User: One isoleucine on a helix of my target has four of the nanobody's aromatic side chains gathered around it. The target is a cytosolic fatty-acid binding domain-containing protein from Diploscapter pachys, or possibly one domain of it.

Target: MSPIDQFLGKWQLETHDNFENYMKELDVGIITRKGALASMALKPTLEISQKGDKYEFASKSTFKNSAIQFHLGEEFDEVALDGRNVKTKIVLEGDKLVQTQAHTKEGEKDTVLTRWVEGGNKLILIWKCGSVQSTWTFTKI

Starting nanobody: EVQLVESGGGLVQAGGSLRLSCVASGILTDDQIMAWYRQPPGNERDWVATIVGKIRLDADSVKGRFTVSRDNAKNTLYLQMNSLEPEDTATYYCWDFNKKIWGQGTLVTVSS

Predicted complex (target, then binder):
Amino acid sequence: MSPIDQFLGKWQLETHDNFENYMKELDVGIITRKGALASMALKPTLEISQKGDKYEFASKSTFKNSAIQFHLGEEFDEVALDGRNVKTKIVLEGDKLVQTQAHTKEGEKDTVLTRWVEGGNKLILIWKCGSVQSTWTFTKI
Amino acid sequence: EVQLVESGGGLVQAGGSLRLSCVASGILTDDQIMAWYRQPPGNERDWVATIVGKIRLDADSVKGRFTVSRDNAKNTLYLQMNSLEPEDTATYYCWDFNKKIWGQGTLVTVSS
């Protein structure tokens, strides 16, 4: 049984911390930042699923619906939530999913998203850009 | 095709109150993210308040003094401004985040 199996299912955002400062670190403009925060207040959902040897993250919110499909350890192109075009790789490190987003345009920054599950029903997501960090907490639904 | 029209601005003494209106030419629904922004003279546009559904978010500078609301039956967004200060002097803009449209603005001048 793979450690990634604990992530499968539907998750609803319950709390978030410091995400506006994370967005500021990525030079997201004020209009987009305030729209994103408003959308997060409506408690968007994340569905993590497996289709064959691929995994899918599907996010649904009033701000943006998106989905990414990937194989663990293989680089792919992603448009990050903040709008950067990035080269992304998602790996399983122990019981954590680590998503690295490498910038593709000069002057942009790299980011790391780390996810893990606590007690079978809580998913923690850490967004990190340099020294700035944001924490999102989801509850399994 | 969709337009936002602000009204209710004017000259007011410090400590006074104004209510701004923003009438949308299209239908407003609770899942739209609507906001007020303001641009003080010589400065950048700054966020004031946002409403989506029943959730209201306010800038710290206006918390407790300004209240954003909407009446979907009238396709109208409101900003109730109380305890106005000279620093509130600005052109106030209505913003529909989903449709990415601005109103033309309404000027508020607060005199000391």
């Amino acid at each position: 049984m793979s450690p990634i199996d604990q992530f499968l299912g539907k998750w609803q955002l319950e709390t978030h911390d410091n995400f506006e400062n994370y967005m500021k670190e990525l030079d997201v403009g004020i209009i987009t930042r305030k729209g994103a925060l408003a959308s997060m207040a409506l408690k968007p959902t994340l569905e993590i699923s497996q289709k064959g040897d691929k995994y899918e993250f599907a996010s649904k919110s009033t701000f943006k619906n998106s989905a990414i499909q990937f194989h663990l350890g293989e680089e792919f192109d992603e448009v990050a939530l903040d709008g950067r075009n990035v080269k992304t790789k998602i790996v399983l490190e122990g019981d954590k999913l680590v998503q690295t987003q490498a910038h593709t345009k000069e002057g942009e920054k790299d980011t790391v998203l780390t996810r893990w599950v606590e007690g079978g029903n809580k998913l923690i997501l850490i967004w990190k850009c340099g020294s700035v960090q944001s924490t999102w907490t989801f509850t399994k639904i | 095709e969709v337009q936002l029209v602000e009204s209710g601005g004017g000259l007011v003494q410090a400590g006074g109150s104004l209510r701004l209106s923003c009438v949308a030419s299209g239908i407003l629904t609770d899942d739209q993210i609507m906001a007020w922004y303001r641009q003080p003279p010589g400065n950048e546009r700054d966020w004031v308040a946002t409403i989506v559904g029943k959730i209201r978010l306010d800038a710290d500078s206006v918390k407790g003094r300004f209240t954003v609301s909407r009446d979907n039956a009238k396709n109208t967004l409101y900003l109730q401004m109380n305890s106005l200060e000279p620093e509130d002097t600005a052109t106030y803009y209505c913003w529909d985040f989903n449709k990415k449209i601005w109103g033309q603005g309404t000027l508020v001048t607060v005199s000391s």

How do they meet?

Model: Every structure and binding effect here is a prediction, and none is measured. Numbering runs sequentially along each chain, without an antibody scheme.

That residue is target Ile31, met by the binder's Tyr37, Trp95, Phe97 and Trp102. The helical surface continues through target Gly35, Ala38, Ala41 and Leu42, with loop residues Thr62 and Phe63 alongside. Each round starts from the best design so far, the working design.

User: What does the swap V52I do?

Model: Predicted affinity falls sharply. Val52, in the binder's CDR2, rests against target Leu42, and isoleucine also reaches Ala38 and Thr62. Other contacts shift: CDR3 gains some, but binder Ile33 loses target Ala38 and binder Phe97 loses target Phe63. The extra carbon may disturb how the whole face sits.

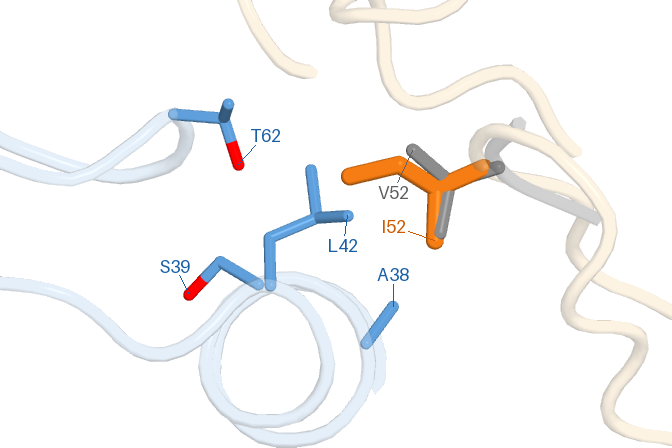
V52I is shown with the old side chain gray, the new one orange, and target Ala38, Ser39, Leu42 and Thr62 blue. In every panel, a dashed line is a polar contact in that particular model; the text counts only contacts that most of the models share.

User: And D31E/V52L/F97L?

Model: Predicted binding is much weaker. The swaps lengthen an acid in CDR1, enlarge the valine facing target Leu42, and remove the CDR3 ring lying against target Ile31, Gly35 and Phe63. No reliable complex emerges, so their effects cannot be separated.

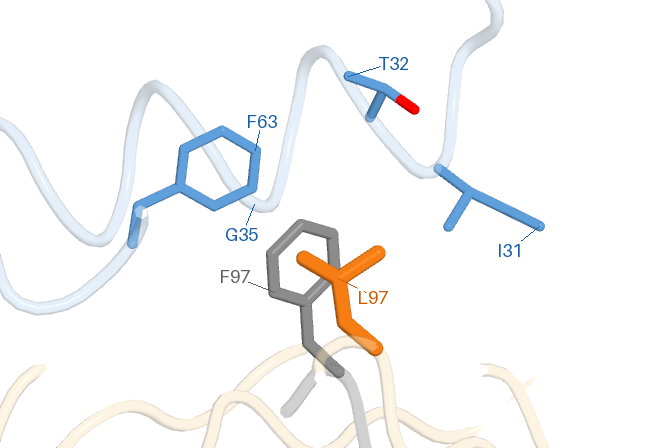
F97L appears beside target Ile31, Thr32, Gly35 and Phe63.

User: What about D31S?

Model: Predicted affinity rises, and Ser31 enters the working design. Binder Asp31 only grazes target Thr62, and serine holds no persistent contact here. Shedding a charge at the rim might help, but the contacts don't explain the gain.

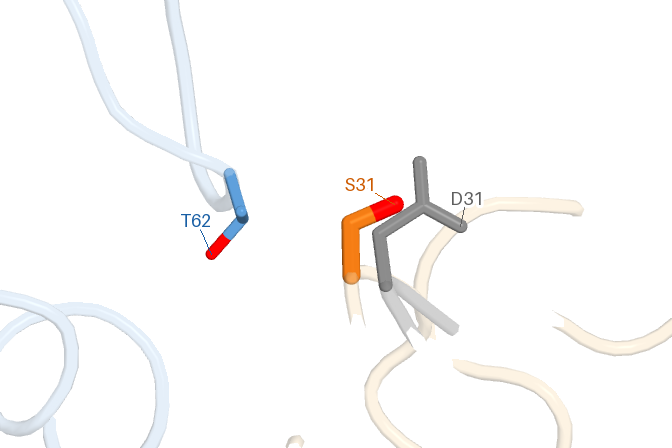
D31S is shown with target Thr62.

User: How does I55V fare?

Model: It is predicted to be tolerated, with no real gain, so Ile55 stays. Either side chain at this CDR2 position lies against target Ala41, which suggests that valine is long enough to cover that small nonpolar patch.

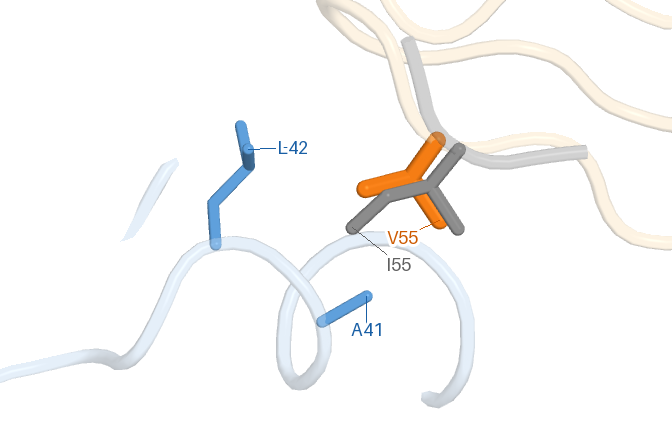
I55V is drawn with target Ala41 and Leu42.

User: And the same swap in CDR1, I33V?

Model: That is predicted to be highly damaging. In the working design, Ile33 sits against target Ala38 and Ser39, while the valine variant cannot be placed with confidence. Those target side chains are short, so the binder probably has to supply the reach.

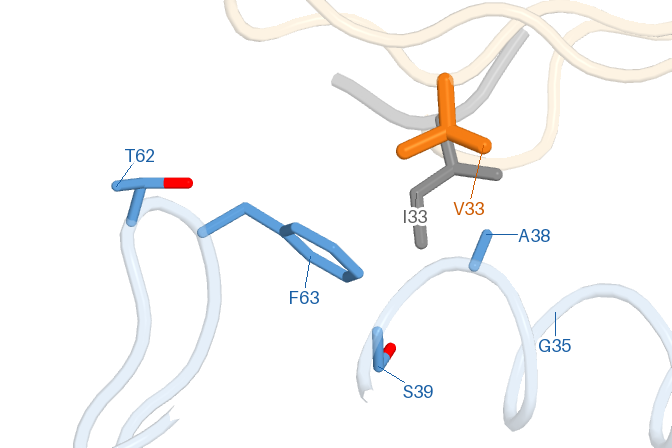
I33V appears among target Gly35, Ala38, Ser39, Thr62 and Phe63.

User: What happens with T50L?

Model: It is expected to reduce affinity greatly. Thr50, in CDR2, just brushes target Ala38, and with leucine there is no dependable bound structure. A light contact need not mean spare room, and leucine may simply not fit.

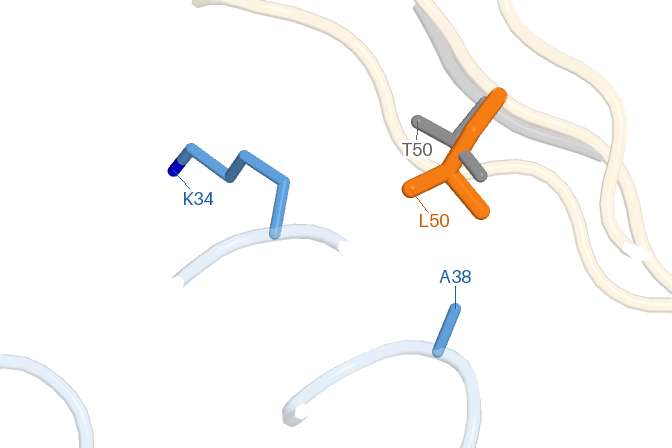
T50L is shown with target Lys34 and Ala38.

User: What of Q32S/G53A/F97Y?

Model: Predicted binding is about the same, so none is carried forward. Binder positions 32 and 53 make no lasting contact before or after. Tyr97 hydrogen-bonds to the backbone of target Ile31 and Gly35, and trades contact with Thr32 and Phe63 for Lys34. Binder Ile33 picks up target Phe63 and binder Ile55 reaches target Leu42, while binder Val52 leaves target Ala38. The gains and losses may cancel.

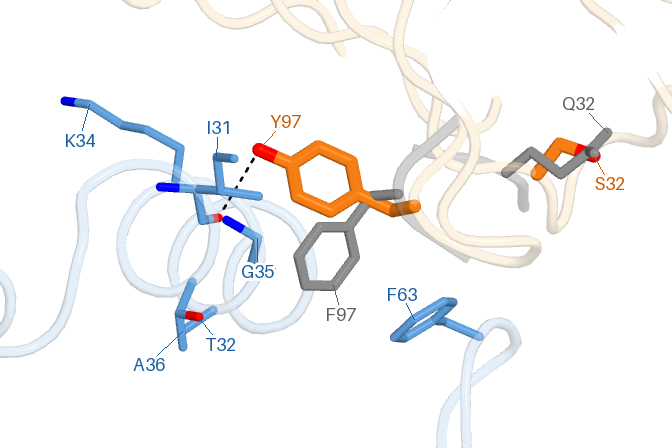
F97Y and Q32S appear with target residues including Ile31, Lys34, Gly35 and Phe63.

User: And S31Y/V52I?

Model: Predicted affinity drops steeply. Neither serine nor tyrosine at binder position 31 engages the target steadily, and Ile52 meets target Ala38 and Leu42 just as valine does. The contacts offer no explanation, though V52I is the likelier cause, given its result alone.

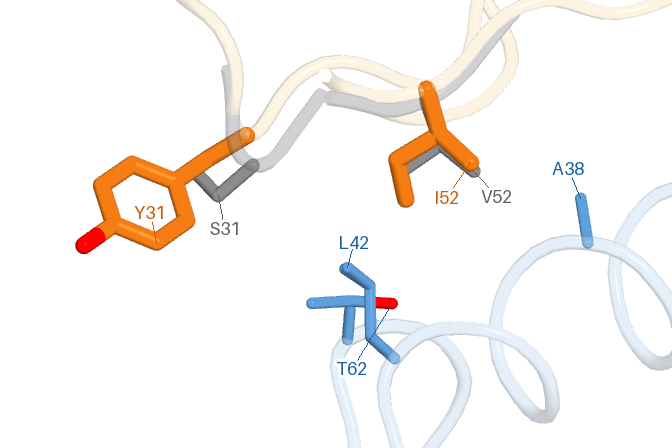
V52I and S31Y are drawn with target Ala38, Leu42 and Thr62.

User: How about S31R/F97V?

Model: Predicted binding is far weaker, with no trustworthy placement of the nanobody. Arginine brings bulk and charge to the rim, while valine can hardly span target Ile31, Thr32, Gly35 and Phe63 as binder Phe97 does. Losing the ring is a plausible cause, but this round doesn't isolate it.

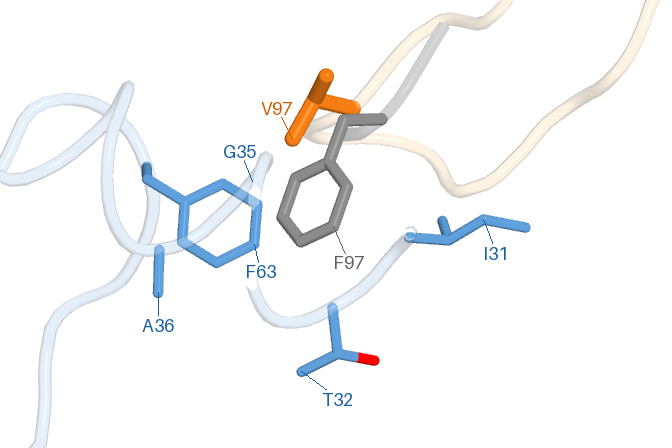
F97V is shown with target residues including Ile31, Gly35 and Phe63.

User: What does T50A/I55V give?

Model: The pair is predicted to be severely damaging. Both CDR2 side chains shrink, one by target Ala38 and one by Ala41, and the binding geometry becomes uncertain. Since I55V alone is neutral, suspicion falls on T50A. With leucine also faring badly there, threonine's particular shape or hydroxyl may matter, perhaps by supporting the loop.

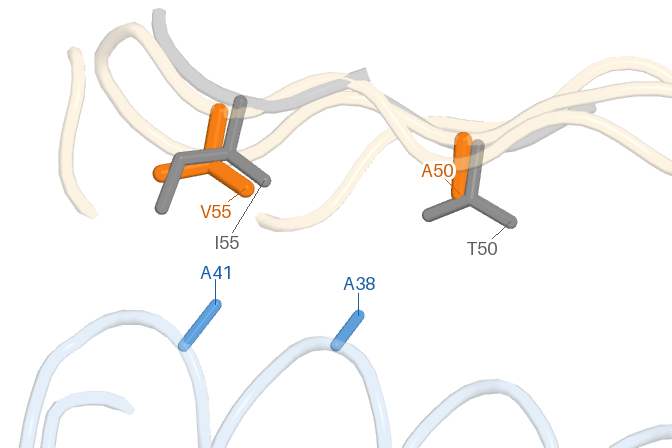
I55V and T50A appear beside target Ala38 and Ala41.

User: And I55R/N98R?

Model: Predicted affinity falls a long way. Before the swaps, binder Ile55 covers target Ala41, and Asn98 in CDR3 skims target Thr62. Afterwards no convincing complex forms. Long, charged side chains probably suit this largely nonpolar surface poorly, though either arginine could be responsible.

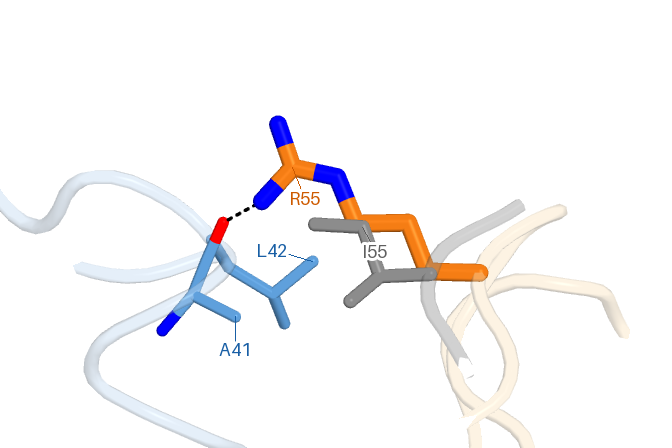
I55R is drawn with target Ala41 and Leu42.

User: What comes of I33L/I55V/F97Y?

Model: Together they are expected to enhance affinity, and all three join the working design. Binder Leu33 keeps target Ala38 and exchanges Ser39 for Phe63. Binder Val55 meets both target Ala41 and Leu42. Tyr97 hydrogen-bonds to the backbone of target Ile31 and Gly35 while still resting on those residues and Phe63. Binder Asn98 also reaches Phe63, although Val52 loses target Ala38.

Glycine leaves the helix backbone accessible, which may be why a hydroxyl on a ring suits this spot. Yet F97Y and I55V have each appeared in a neutral round, so the gain may come from Leu33 or from the combination.

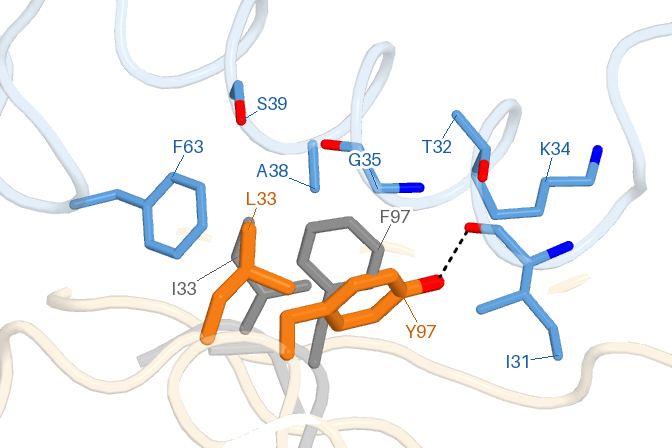
F97Y and I33L are shown with target residues including Ile31, Gly35, Ala38 and Phe63.

User: What about W95I?

Model: Predicted binding becomes much weaker. Trp95, in CDR3, lays its broad ring against target Ile31, which the isoleucine scarcely reaches. Binder Tyr97 also loses its hydrogen bond to target Gly35. The tryptophan seems both to cover Ile31 and to help keep the tyrosine aligned with the helix.

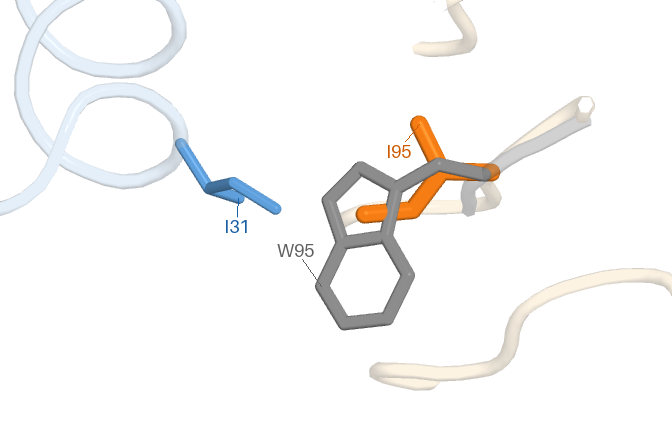
W95I appears next to target Ile31.

User: And V52N/L57N/Y97L?

Model: That set is expected to reduce affinity drastically. Polar asparagines replace the CDR2 side chains covering target Leu42 and Ala38, and leucine lacks the hydroxyl that binder Tyr97 offers the helix backbone. Any of these could hurt, and the modelled complex is too uncertain to say which.

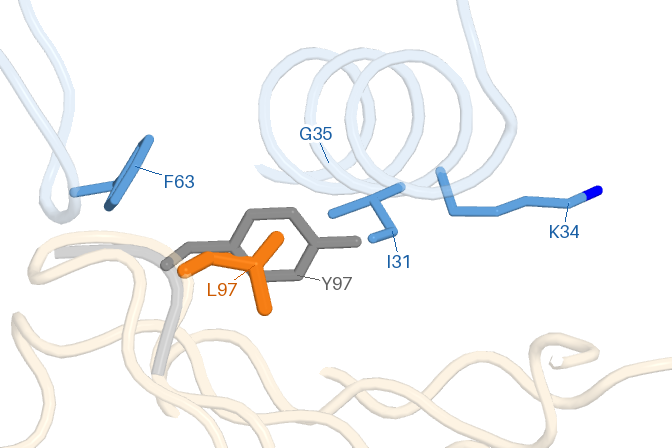
Y97L, with the variant laid onto the earlier design's pose, is shown with target Ile31, Lys34, Gly35 and Phe63.

User: How does G53A do alone?

Model: Predicted affinity is essentially unchanged, and the working design keeps Gly53. This CDR2 glycine has no stable target contact, and alanine's methyl only grazes target Thr62, apparently burying too little to matter.

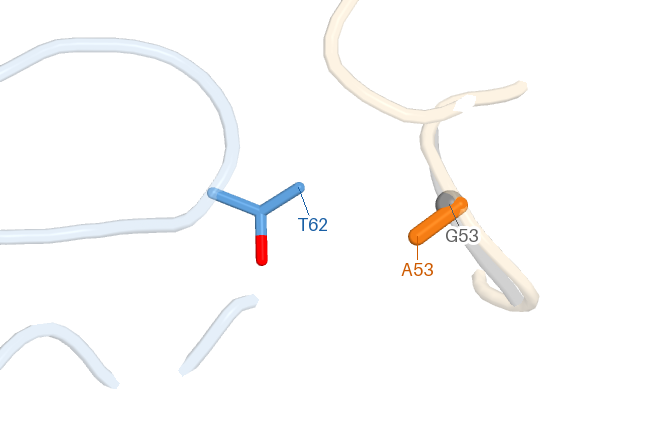
G53A is drawn with target Thr62.

User: What about Q32S/L33M?

Model: The pair is predicted to be advantageous, and both CDR1 swaps are kept. Binder Leu33 touches target Ala38 and Phe63, and methionine holds those while adding Gly35 and Ser39. Its long, flexible, unbranched chain may follow the shallow helix surface more closely. Binder position 32 has no regular contact either way, so the structure points to Met33, although neither swap is tested alone.

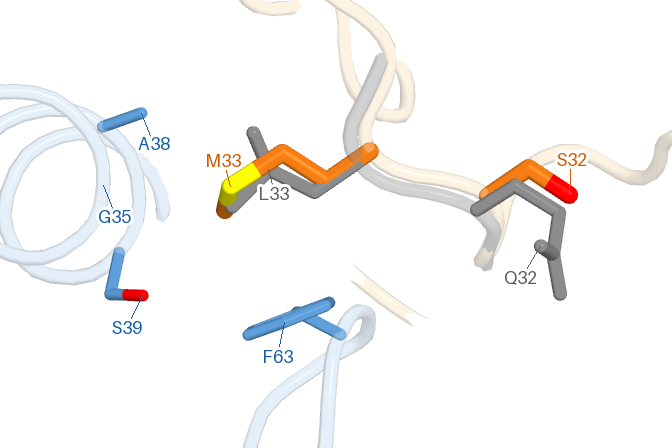
L33M and Q32S appear with target Gly35, Ala38, Ser39 and Phe63.

User: And D30N?

Model: Predicted binding holds level, so Asp30 remains. Acid and amide alike make only glancing contact with target Thr62, suggesting that charge matters little at this CDR1 position.

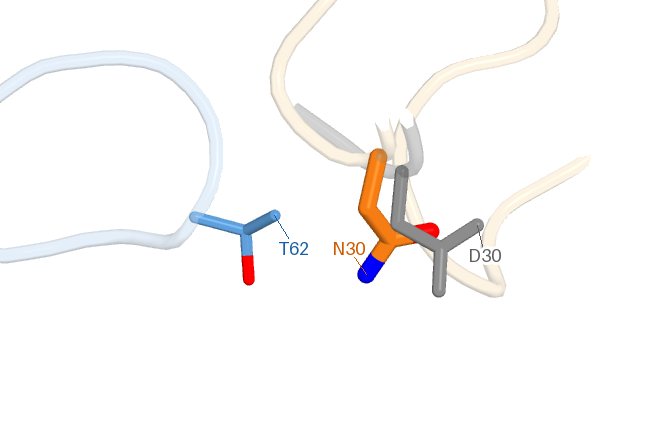
D30N is shown with target Thr62.

User: What does D30H/V52L/Y97V do?

Model: Predicted affinity falls heavily, and the working design stands. The swaps put histidine at the rim by target Thr62, enlarge the valine facing Leu42, and strip away the ring and hydroxyl that engage Ile31 and Gly35. No bound arrangement is reliable. The latter two swaps resemble earlier losses, but their shares are unknown.

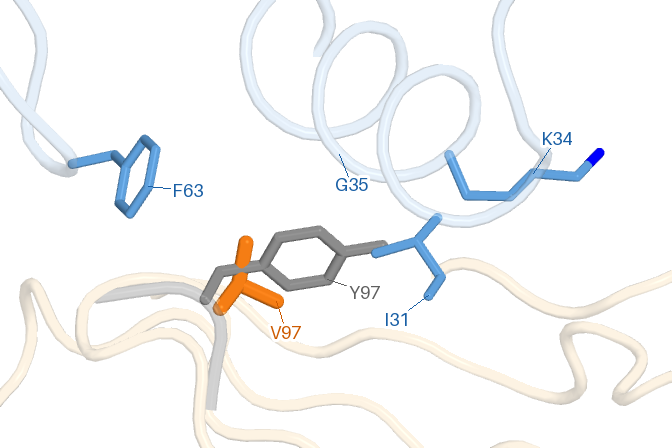
Y97V, with the variant laid onto the earlier design's pose, appears with target Ile31, Lys34, Gly35 and Phe63.

User: Which design comes out best?

Model: The one carrying D31S/Q32S/I33M/I55V/F97Y. Its predicted binding is far stronger than the starting nanobody's, and its interface is confidently modelled.

Final nanobody: EVQLVESGGGLVQAGGSLRLSCVASGILTDSSMMAWYRQPPGNERDWVATIVGKVRLDADSVKGRFTVSRDNAKNTLYLQMNSLEPEDTATYYCWDYNKKIWGQGTLVTVSS

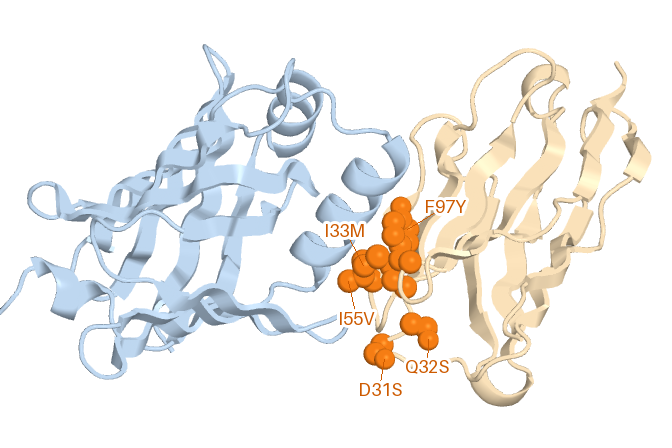
The whole final complex shows the target in pale blue, the binder in pale orange, and side chains that differ from the start as orange spheres.

User: So what does this target want from a binder?

Model: The predictions favor aromatic cover for target Ile31, from binder Tyr37, Trp95, Tyr97 and Trp102, with Trp47 against target Ile30 and Lys34. Of these, only positions 95 and 97 are varied. Position 95 prefers tryptophan to isoleucine, and 97 does best with a ring, tyrosine adding hydrogen bonds to the helix backbone.

Further along, they favor closely sized nonpolar side chains on the binder: a long, flexible one at 33 reaching target Ala38 and Phe63, valine at 52 against target Leu42, and valine or isoleucine at 55 against target Ala41. Binder Thr50 and Leu57 are best retained beside target Ala38. At binder position 31, serine is preferred to aspartate, and it rests on target Thr62 in the final model.

They argue against shortening position 33, enlarging 52 or replacing Thr50. With less certainty, because the swaps come in groups, they also disfavor aliphatic residues at 97 and charged or polar replacements for the nonpolar CDR2 contacts.